User: The target is a DUF1488 domain-containing protein from Pseudomonadota.

Target sequence: MSLASTSPPITAQAAQADSIGYLALTFVGKRLPLQVLRSAAGYYIGTFDDHDGPCSRESFEYFPSRDAAAKALATGAWTQRSHP

Starting nanobody, numbered sequentially like the target: EVQLVESGGGVVQPGGSLRLSCAASGFTLSDYMMYWYRQAAGIERELIAAIISQGILIYVDSVKGRFTISRDNSENTMYLQMNSLRAEDTGLYYCARPSRPLGESYSLSKIRFSWGQGTLVTVSS

In silico complex, binder last:
């Protein structure tokens, strides 16, 4: 029976509280820290895997600067994407 | 070859319970992260629950505390126990398997799923 897990169930809110990527955990199975990353579309909040590189884009928003993204991450003022 | 067959859907009153099954064939269920999605009329499919690596359970907020995902590896079957059902839970329920097994590296953008046919859950008075 697989319901015997001792870990609490995870929601997007719980993942954000622990500063880990919800999409990376849910769909890649990796517990990776949220951080500010850069793409051609702008800065975003996402996850990075030391072996495979950028793993997930977690924020819906793109930010115009690293400082803007970092502030959003620190204050929680960003929208968690719900699916890949 | 890979098949997922959902069953256990039906008509139920608000506050009722249903247990959905997802029978897997062509692969070993425990080698994969596994997902339940639902689709209400006119809406994109939405994730509702998952069992991922190391048996970690994922639920969306709208079902947490009411729905329980589980699996029985000897039956190669995944389950969704749905309690305290609400009208908003009405929809077609799908199980899904990602293309890659546990332990394989890939980026989020490359996820593809195999889907079952779905089983209909109707919650109405």
């Amino acid at each position: 029976m697989s319901l015997a897990s001792t870990s609490p169930p995870i929601t997007a809110q719980a993942a954000q509280a622990d500063s880990i990527g919800y999409l990376a955990l849910t769909f890649v199975g990796k517990r990776l820290p949220l951080q500010v990353l850069r793409s051609a579309a702008g800065y975003y909040i996402g996850t990075f895997d030391d072996h495979d590189g950028p793993c997930s884009r977690e924020s819906f928003e793109y930010f115009p600067s690293r400082d803007a993204a970092a502030k959003a991450l620190a204050t929680g003022a960003w929208t968690q994407r719900s699916h890949p | 070859e890979v098949q997922l067959v959902e069953s256990g859907g039906g008509v139920v009153q608000p506050g009722g319970s249903l247990r959905l099954s997802c029978a897997a064939s062509g692969f070993t269920l425990s080698d994969y992260m596994m997902y339940w999605y639902r689709q209400a009329a006119g809406i994109e499919r939405e994730l509702i629950a998952a069992i991922i690596s190391q048996g970690i359970l994922i639920y969306v907020d709208s079902v947490k505390g009411r729905f329980t995902i589980s699996r029985d590896n000897s039956e190669n079957t995944m389950y969704l126990q749905m309690n305290s059902l609400r009208a908003e839970d009405t929809g077609l329920y799908y199980c899904a398997r990602p293309s890659r097994p546990l332990g394989e590296s890939y980026s989020l953008s490359k996820i593809r799923f195999s889907w079952g046919q779905g089983t209909l859950v109707t919650v109405s008075s």

Reply: Every structure here is a computed model of the complex, and every binding outcome is a prediction rather than a measurement.

User: With the starting nanobody as the template, would the Ser53→Tyr + Ser105→Asp variant bind better or worse?

Reply: Worse, by prediction. In the binder's CDR3, Ser105 hydrogen-bonds to target Asp52. Asp105 gains a salt bridge with target Lys30 but puts its negative charge close to Asp52. In CDR2, Tyr53 rests against target Gly29, which serine only grazes. Repulsion may outweigh the gains, though neither change is tested alone.

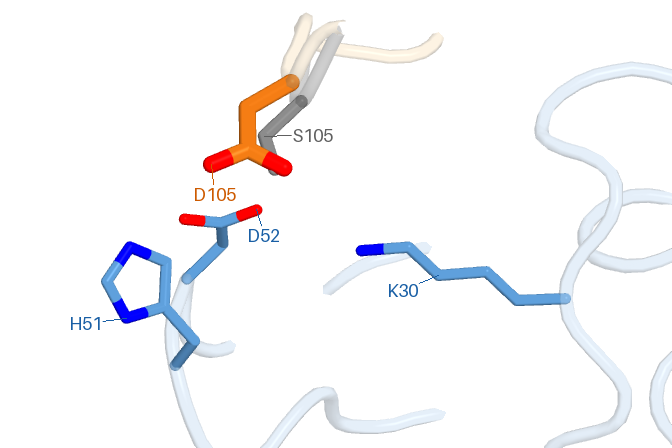
Ser105→Asp, with the old side chain gray, the new one orange, and target Lys30, His51 and Asp52 blue. The close-ups each come from a single predicted structure, whose polar contacts are dashed; some don't hold up in repeat predictions, and the text doesn't count them.

User: Would you keep or drop Met33→Tyr + Ile58→Pro?

Reply: Drop it; predicted binding suffers greatly. In the template, CDR1's Met33 touches target Val28, while CDR2's Ile58 nestles among target Ile10, Tyr22, Leu25 and Thr26. The variant cannot be placed reliably, so its contacts are unknown. Proline could distort the CDR2 backbone, or tyrosine could be too bulky.

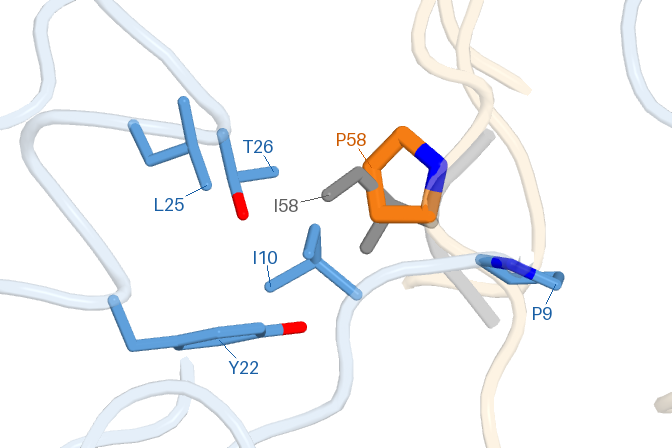
Ile58→Pro with target Pro9, Ile10, Tyr22, Leu25 and Thr26.

User: Does Tyr59→Lys + Tyr106→Ala represent an improvement?

Reply: No; modelled binding is neither better nor worse. Binder Tyr59 lies against target Pro9 and pairs backbones with Ile10, whereas Lys59 meets target Tyr22. Binder Tyr106 hydrogen-bonds to the target's Phe27 backbone, whereas Ala106 only brushes Val28 and Cys55. The binder shifts, losing further CDR2 contacts but finding others on target Ile10, Leu25 and Phe27, which may compensate.

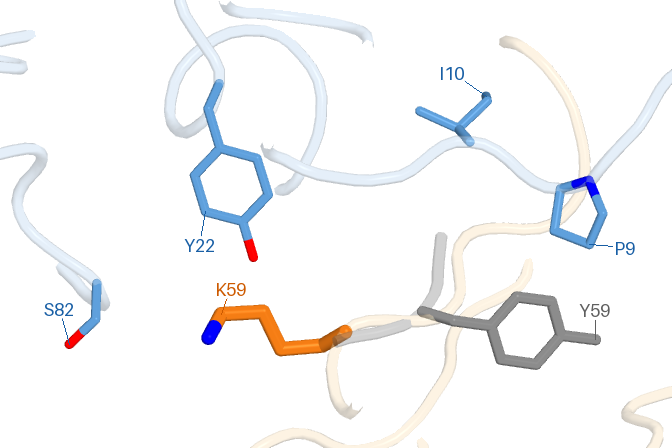
Tyr59→Lys with target Pro9, Ile10, Tyr22 and Ser82.

User: Characterise the binding outcome of Ile111→Val.

Reply: Essentially unchanged in the prediction, so the template stays. This CDR3 side chain still reaches target Phe27 with one carbon fewer. Elsewhere, CDR3 gains contacts with target Val28 and Cys55 while binder Ile58 loses Tyr22 and Leu25, possibly an even trade.

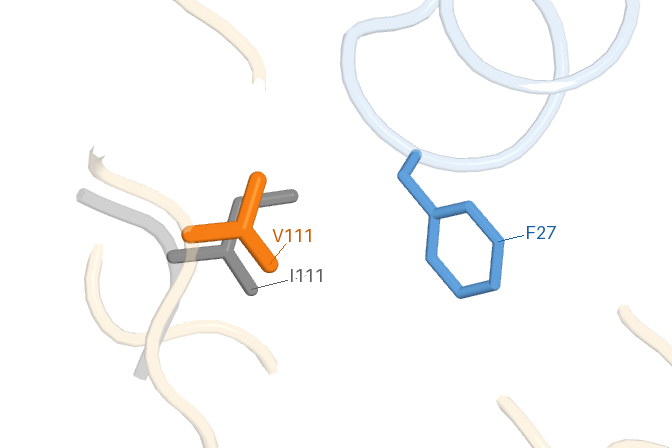
Ile111→Val beside target Phe27.

User: Is the effect of Met33→Asn + Pro98→Leu on affinity positive, negative or null?

Reply: Negative, as computed. Binder Met33 sits against target Val28, but the shorter, polar Asn33 only skims Thr26 and Phe27. In CDR3, Pro98 has no lasting contact, and Leu98 hardly reaches target Phe27. Binder Leu108 also loses target Leu23. Reduced hydrophobic packing is a plausible cause, and either change could be responsible.

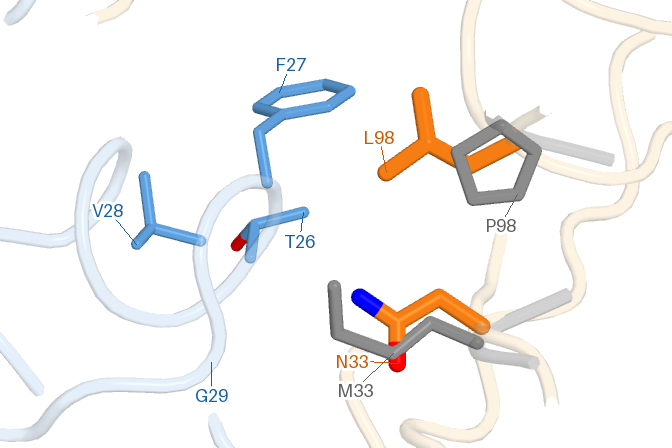
Met33→Asn + Pro98→Leu with target Thr26, Phe27, Val28 and Gly29.

User: Does Ile52→Val + Pro98→Asn leave binding unchanged?

Reply: No, predicted binding goes up, and this variant becomes the template. Asn98 hydrogen-bonds to the target's Phe27 backbone, using an amide that proline lacks, while binder Tyr106 loses its bond there. In CDR2, the smaller Val52 keeps target Thr26 and gives up Leu25. Binder Ser53, Ser107 and Ile111 gain contacts with target Gly29, Cys55 and Val28, respectively. The new bond and packing may both help, but the credit belongs to the pair.

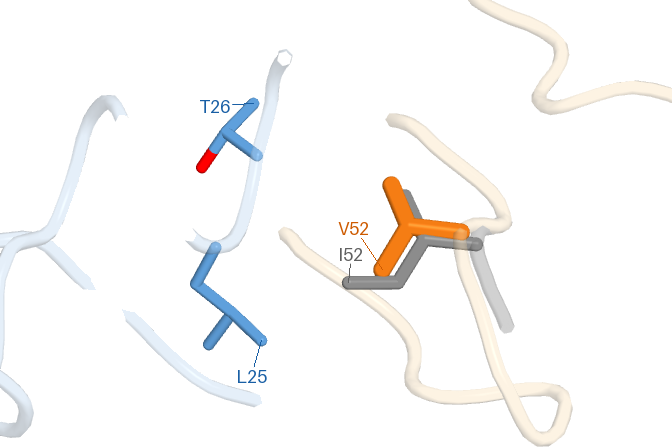
Ile52→Val with target Leu25 and Thr26.

User: Would Ser107→Trp + Leu108→Gln bind better or worse than this template?

Reply: It is expected to bind worse. CDR3's Leu108 fits among target Leu23, Phe27, Val28, Ser56 and Pro84 and pairs backbones with Cys55. Gln108 loses all of this, merely grazing target Asp52 as the binder repositions. Trp107 extends serine's contact with target Cys55 to Ser56 and Arg57, but that probably cannot replace a leucine seated in a largely hydrophobic site.

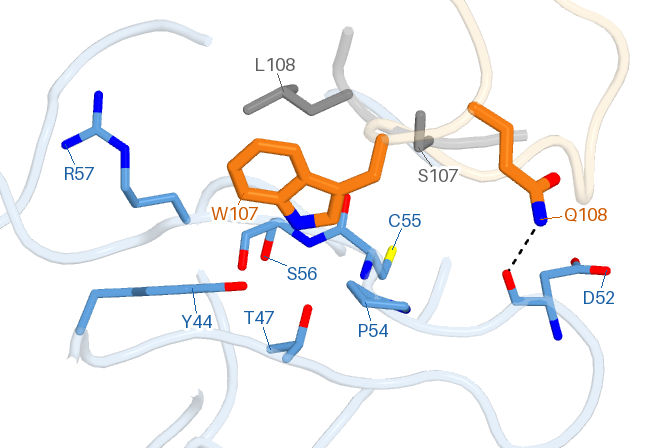
Ser107→Trp + Leu108→Gln, with the old binder overlaid on the new pose, beside target Tyr44, Thr47, Asp52, Pro54, Cys55, Ser56 and Arg57.

User: Would you keep or drop Ile58→Gln?

Reply: Drop it; computed binding falls sharply. Of isoleucine's target partners, glutamine keeps Ile10 and hydrogen-bonds to Thr26, but loses Tyr22 and Leu25. Binder Tyr59 also loses its backbone bond to target Ile10, and binder Ile111 its contact with Val28. This lone change suggests that the patch wants a nonpolar side chain, and that one hydrogen bond does not repay the cost of removing an amide from water.

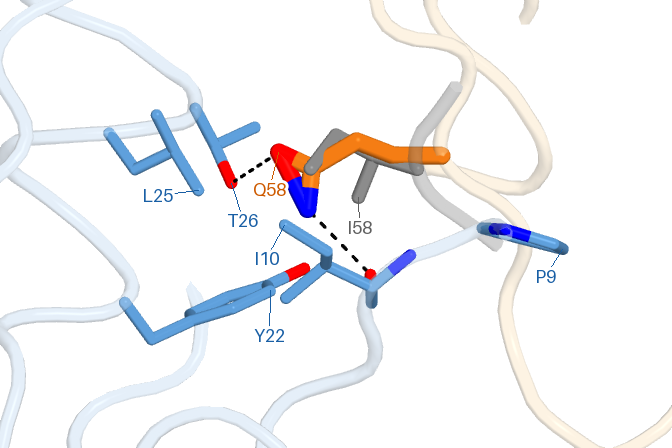
Ile58→Gln with target Pro9, Ile10, Tyr22, Leu25 and Thr26.

User: Is Ile111→Val an improvement on the current template?

Reply: Yes, a predicted improvement, and it is carried forward. Ile111 here touches target Phe27 and Val28, while Val111 keeps only Phe27. The gains appear elsewhere: binder Leu57 meets target Pro9, Ser105 hydrogen-bonds to target Lys30, and Tyr106 regains its bond to the Phe27 backbone. The same change is neutral in the starting design, so a smaller side chain may help the loops settle only once Val52 and Asn98 are present.

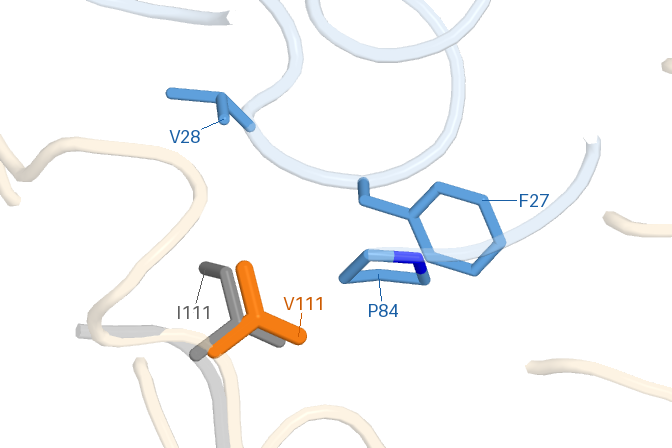
Ile111→Val with target Phe27, Val28 and Pro84.

User: Characterise the outcome of Gly55→His + Val111→Phe.

Reply: Severely impaired binding, in the model. In CDR2, Gly55 has no stable contact, whereas His55 touches target Ser5 and bonds through its backbone to Ser7. Phe111 meets target Phe27, as valine does. However, binder Met33 and Ser53 both let go of target Gly29. Added bulk at either position may displace the neighbouring loops.

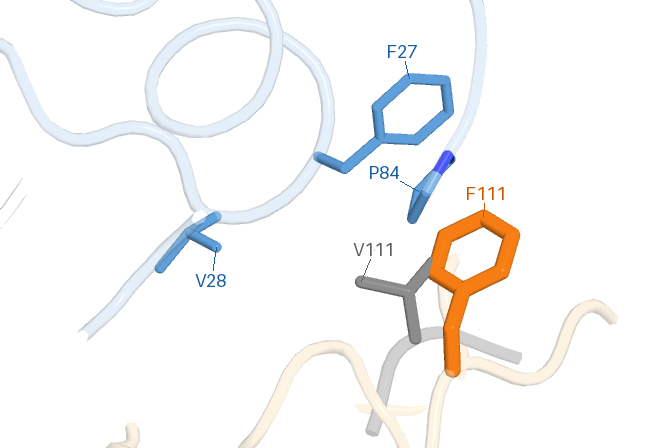
Val111→Phe with target Phe27, Val28 and Pro84.

User: Is the effect of Asn98→Gln positive, negative or null?

Reply: Null for predicted affinity, so Asn98 stays. Both amides hydrogen-bond to the target's Phe27 backbone, suggesting that either length serves. Binder Ile56 gains target Leu25, while binder Ser105 and Tyr106 lose their bonds to Lys30 and Phe27, with little net effect.

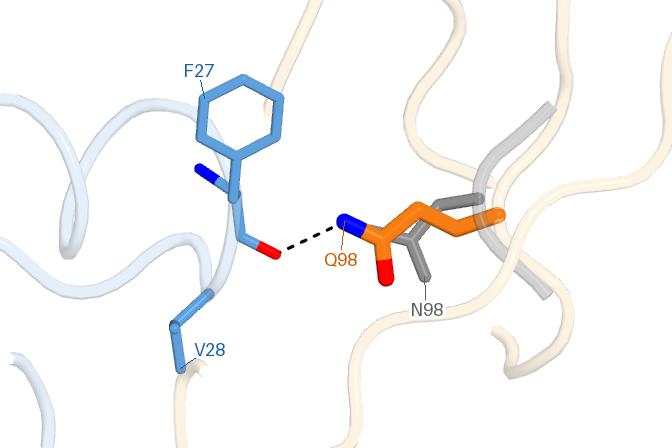
Asn98→Gln with target Phe27 and Val28.

User: Does Tyr106→Leu leave binding unchanged?

Reply: Yes, about unchanged by prediction, and the template keeps tyrosine. Its bond to the target's Phe27 backbone and its contact with Val28 give way to a bond from the Leu106 backbone to target Lys30. Binder Ser105 takes up Val28 but loses its hydrogen bonds. This stretch of CDR3 seems able to exchange contacts at little cost.

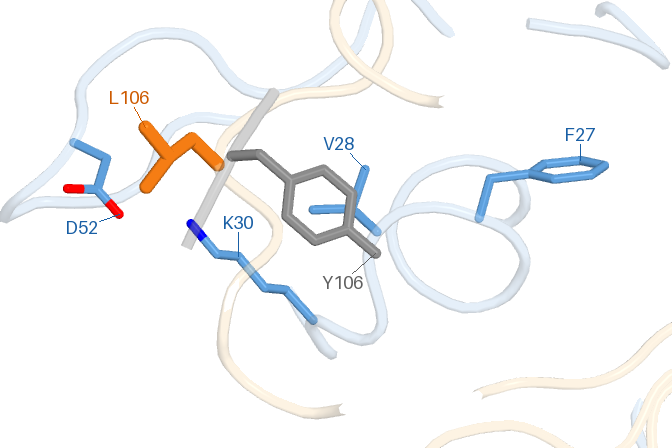
Tyr106→Leu with target Phe27, Val28, Lys30 and Asp52.

User: Would Gly55→Asp + Ile58→Tyr bind better or worse than the template?

Reply: Far worse, the prediction says. Unlike glycine, Asp55 makes backbone hydrogen bonds to target Ser5 and Ser7. Tyr58 retains target Ile10 and Tyr22, adding a hydrogen bond to the latter, but loses Leu25 and Thr26. Binder Tyr35 also loses its packing against target Thr26, and Ser53 its hold on target Gly29. The ring may fit poorly where isoleucine sits, though replacing the flexible glycine could also hurt.

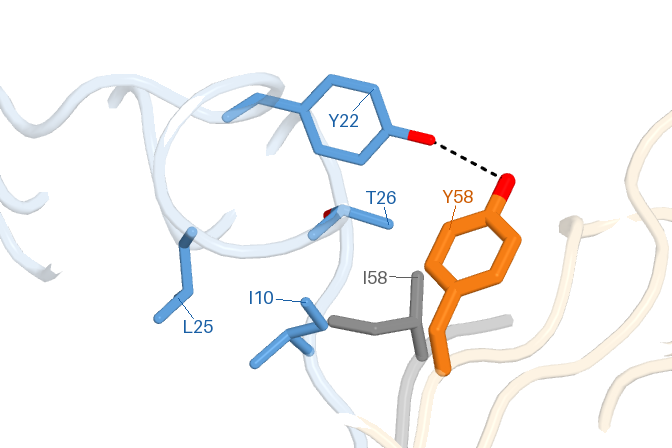
Ile58→Tyr with target Ile10, Tyr22, Leu25 and Thr26.

User: Would you keep or drop Ser99→Thr + Ser107→Thr?

Reply: Keep it; modelled binding improves, making this the template. In CDR3, neither serine nor threonine at 99 holds a contact with the target, and both at 107 lie against target Cys55. The contacts do not explain the gain. Threonine's branching might steady the loop at either position, but that is conjecture.

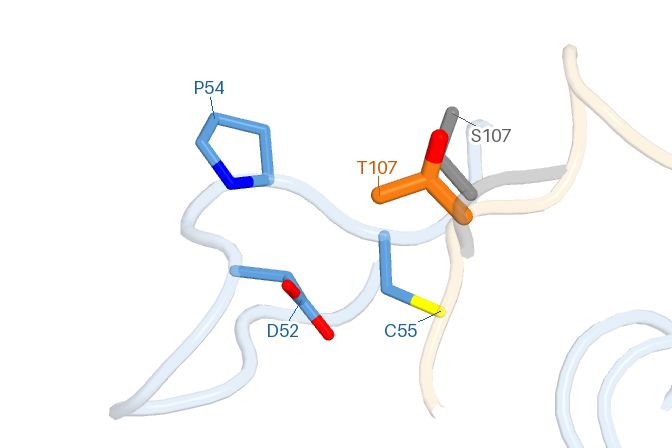
Ser107→Thr with target Asp52, Pro54 and Cys55.

User: Does Ser105→Glu + Leu108→Arg represent an improvement?

Reply: No, a large predicted regression. Glu105 replaces serine's hydrogen bonds to target Lys30 and Asp52 with a negative charge near Asp52. Arg108 leaves leucine's hydrophobic site and bonds to that aspartate's backbone. Binder Tyr106 also loses its hydrogen bonds, and Thr107 its contact with target Cys55. Repulsion and lost packing probably both contribute, consistent with the earlier variants at these positions.

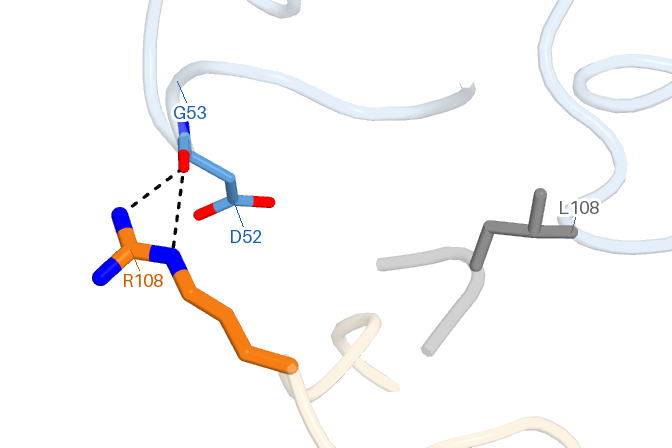
Leu108→Arg, with the old binder overlaid on the new pose, beside target Asp52 and Gly53.

User: Characterise the outcome of Ile56→Thr.

Reply: Computed binding is about unchanged, and Ile56 stays. This CDR2 isoleucine leans on target Ile10, which the smaller, more polar threonine scarcely reaches. That contact appears to contribute little.

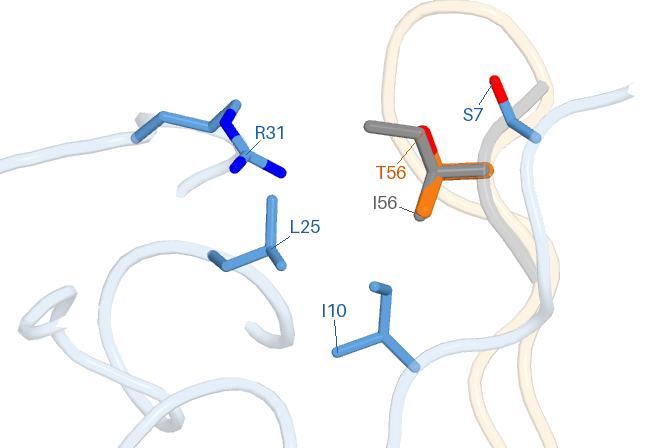
Ile56→Thr with target Ser7, Ile10, Leu25 and Arg31.

User: Is the effect of Leu57→Gln positive, negative or null?

Reply: Null, as predicted, so Leu57 stays. Glutamine loses leucine's contacts with target Ser5 and Pro9 but preserves the backbone pairing with Ile10. The side chain seems to matter much less here than at neighbouring binder position 58.

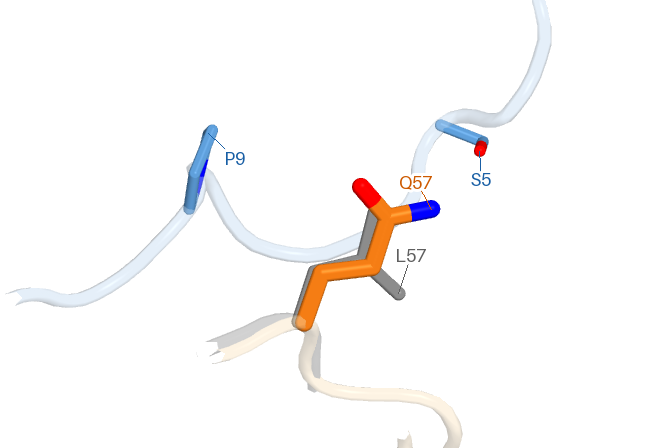
Leu57→Gln with target Ser5 and Pro9.

User: Which design is best overall?

Reply: The template carrying Ile52→Val + Pro98→Asn + Ser99→Thr + Ser107→Thr + Ile111→Val. It is predicted to bind far better than the start, with a confidently modelled interface.

Final sequence: EVQLVESGGGVVQPGGSLRLSCAASGFTLSDYMMYWYRQAAGIERELIAAIVSQGILIYVDSVKGRFTISRDNSENTMYLQMNSLRAEDTGLYYCARNTRPLGESYTLSKVRFSWGQGTLVTVSS

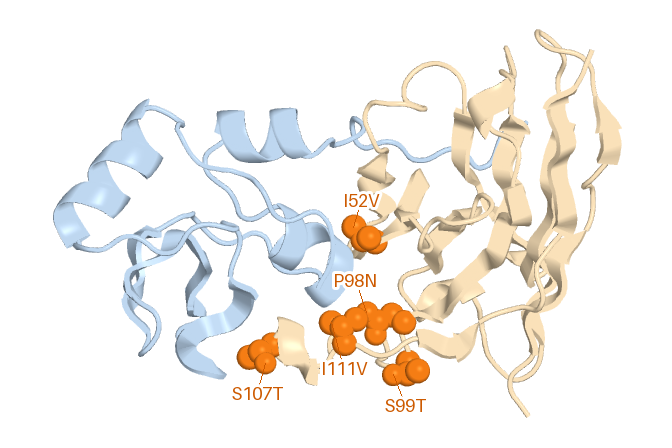
The whole final complex, with the target pale blue, the binder pale orange, and side chains that differ from the start as orange spheres.

User: What does this target want from a binder?

Reply: The predictions favor two aliphatic anchors. Binder Ile58 fills the patch formed by target Ile10, Tyr22, Leu25 and Thr26, and binder Leu108 sits among target Leu23, Phe27, Val28, Ser56 and Pro84. The evidence is firmer for Ile58, since Leu108 is never changed alone. Binder Tyr35, Val111 and Phe113 also gather around target Phe27, with a small branched side chain preferred at 111 once Val52 and Asn98 are in place.

Around that core, they favor neutral polar residues on the binder: an amide at 98 for the target's Phe27 backbone, serine at 53 for Gly29, serine at 105 for Lys30 and Asp52, and threonines at 99 and 107 as a pair. Binder positions 57 and 59 pair backbones with target Ile10, and they, like 56 and 106, tolerate the substitutions tried.

Avoid glutamine at 58. On the weaker evidence of paired changes, also avoid proline or tyrosine there, polar or charged residues at 108, an acid at 105 beside target Asp52, a bulky ring at 111, and replacements for Met33 or Gly55. In these predictions, new hydrogen bonds do not make up for replacing a hydrophobic anchor.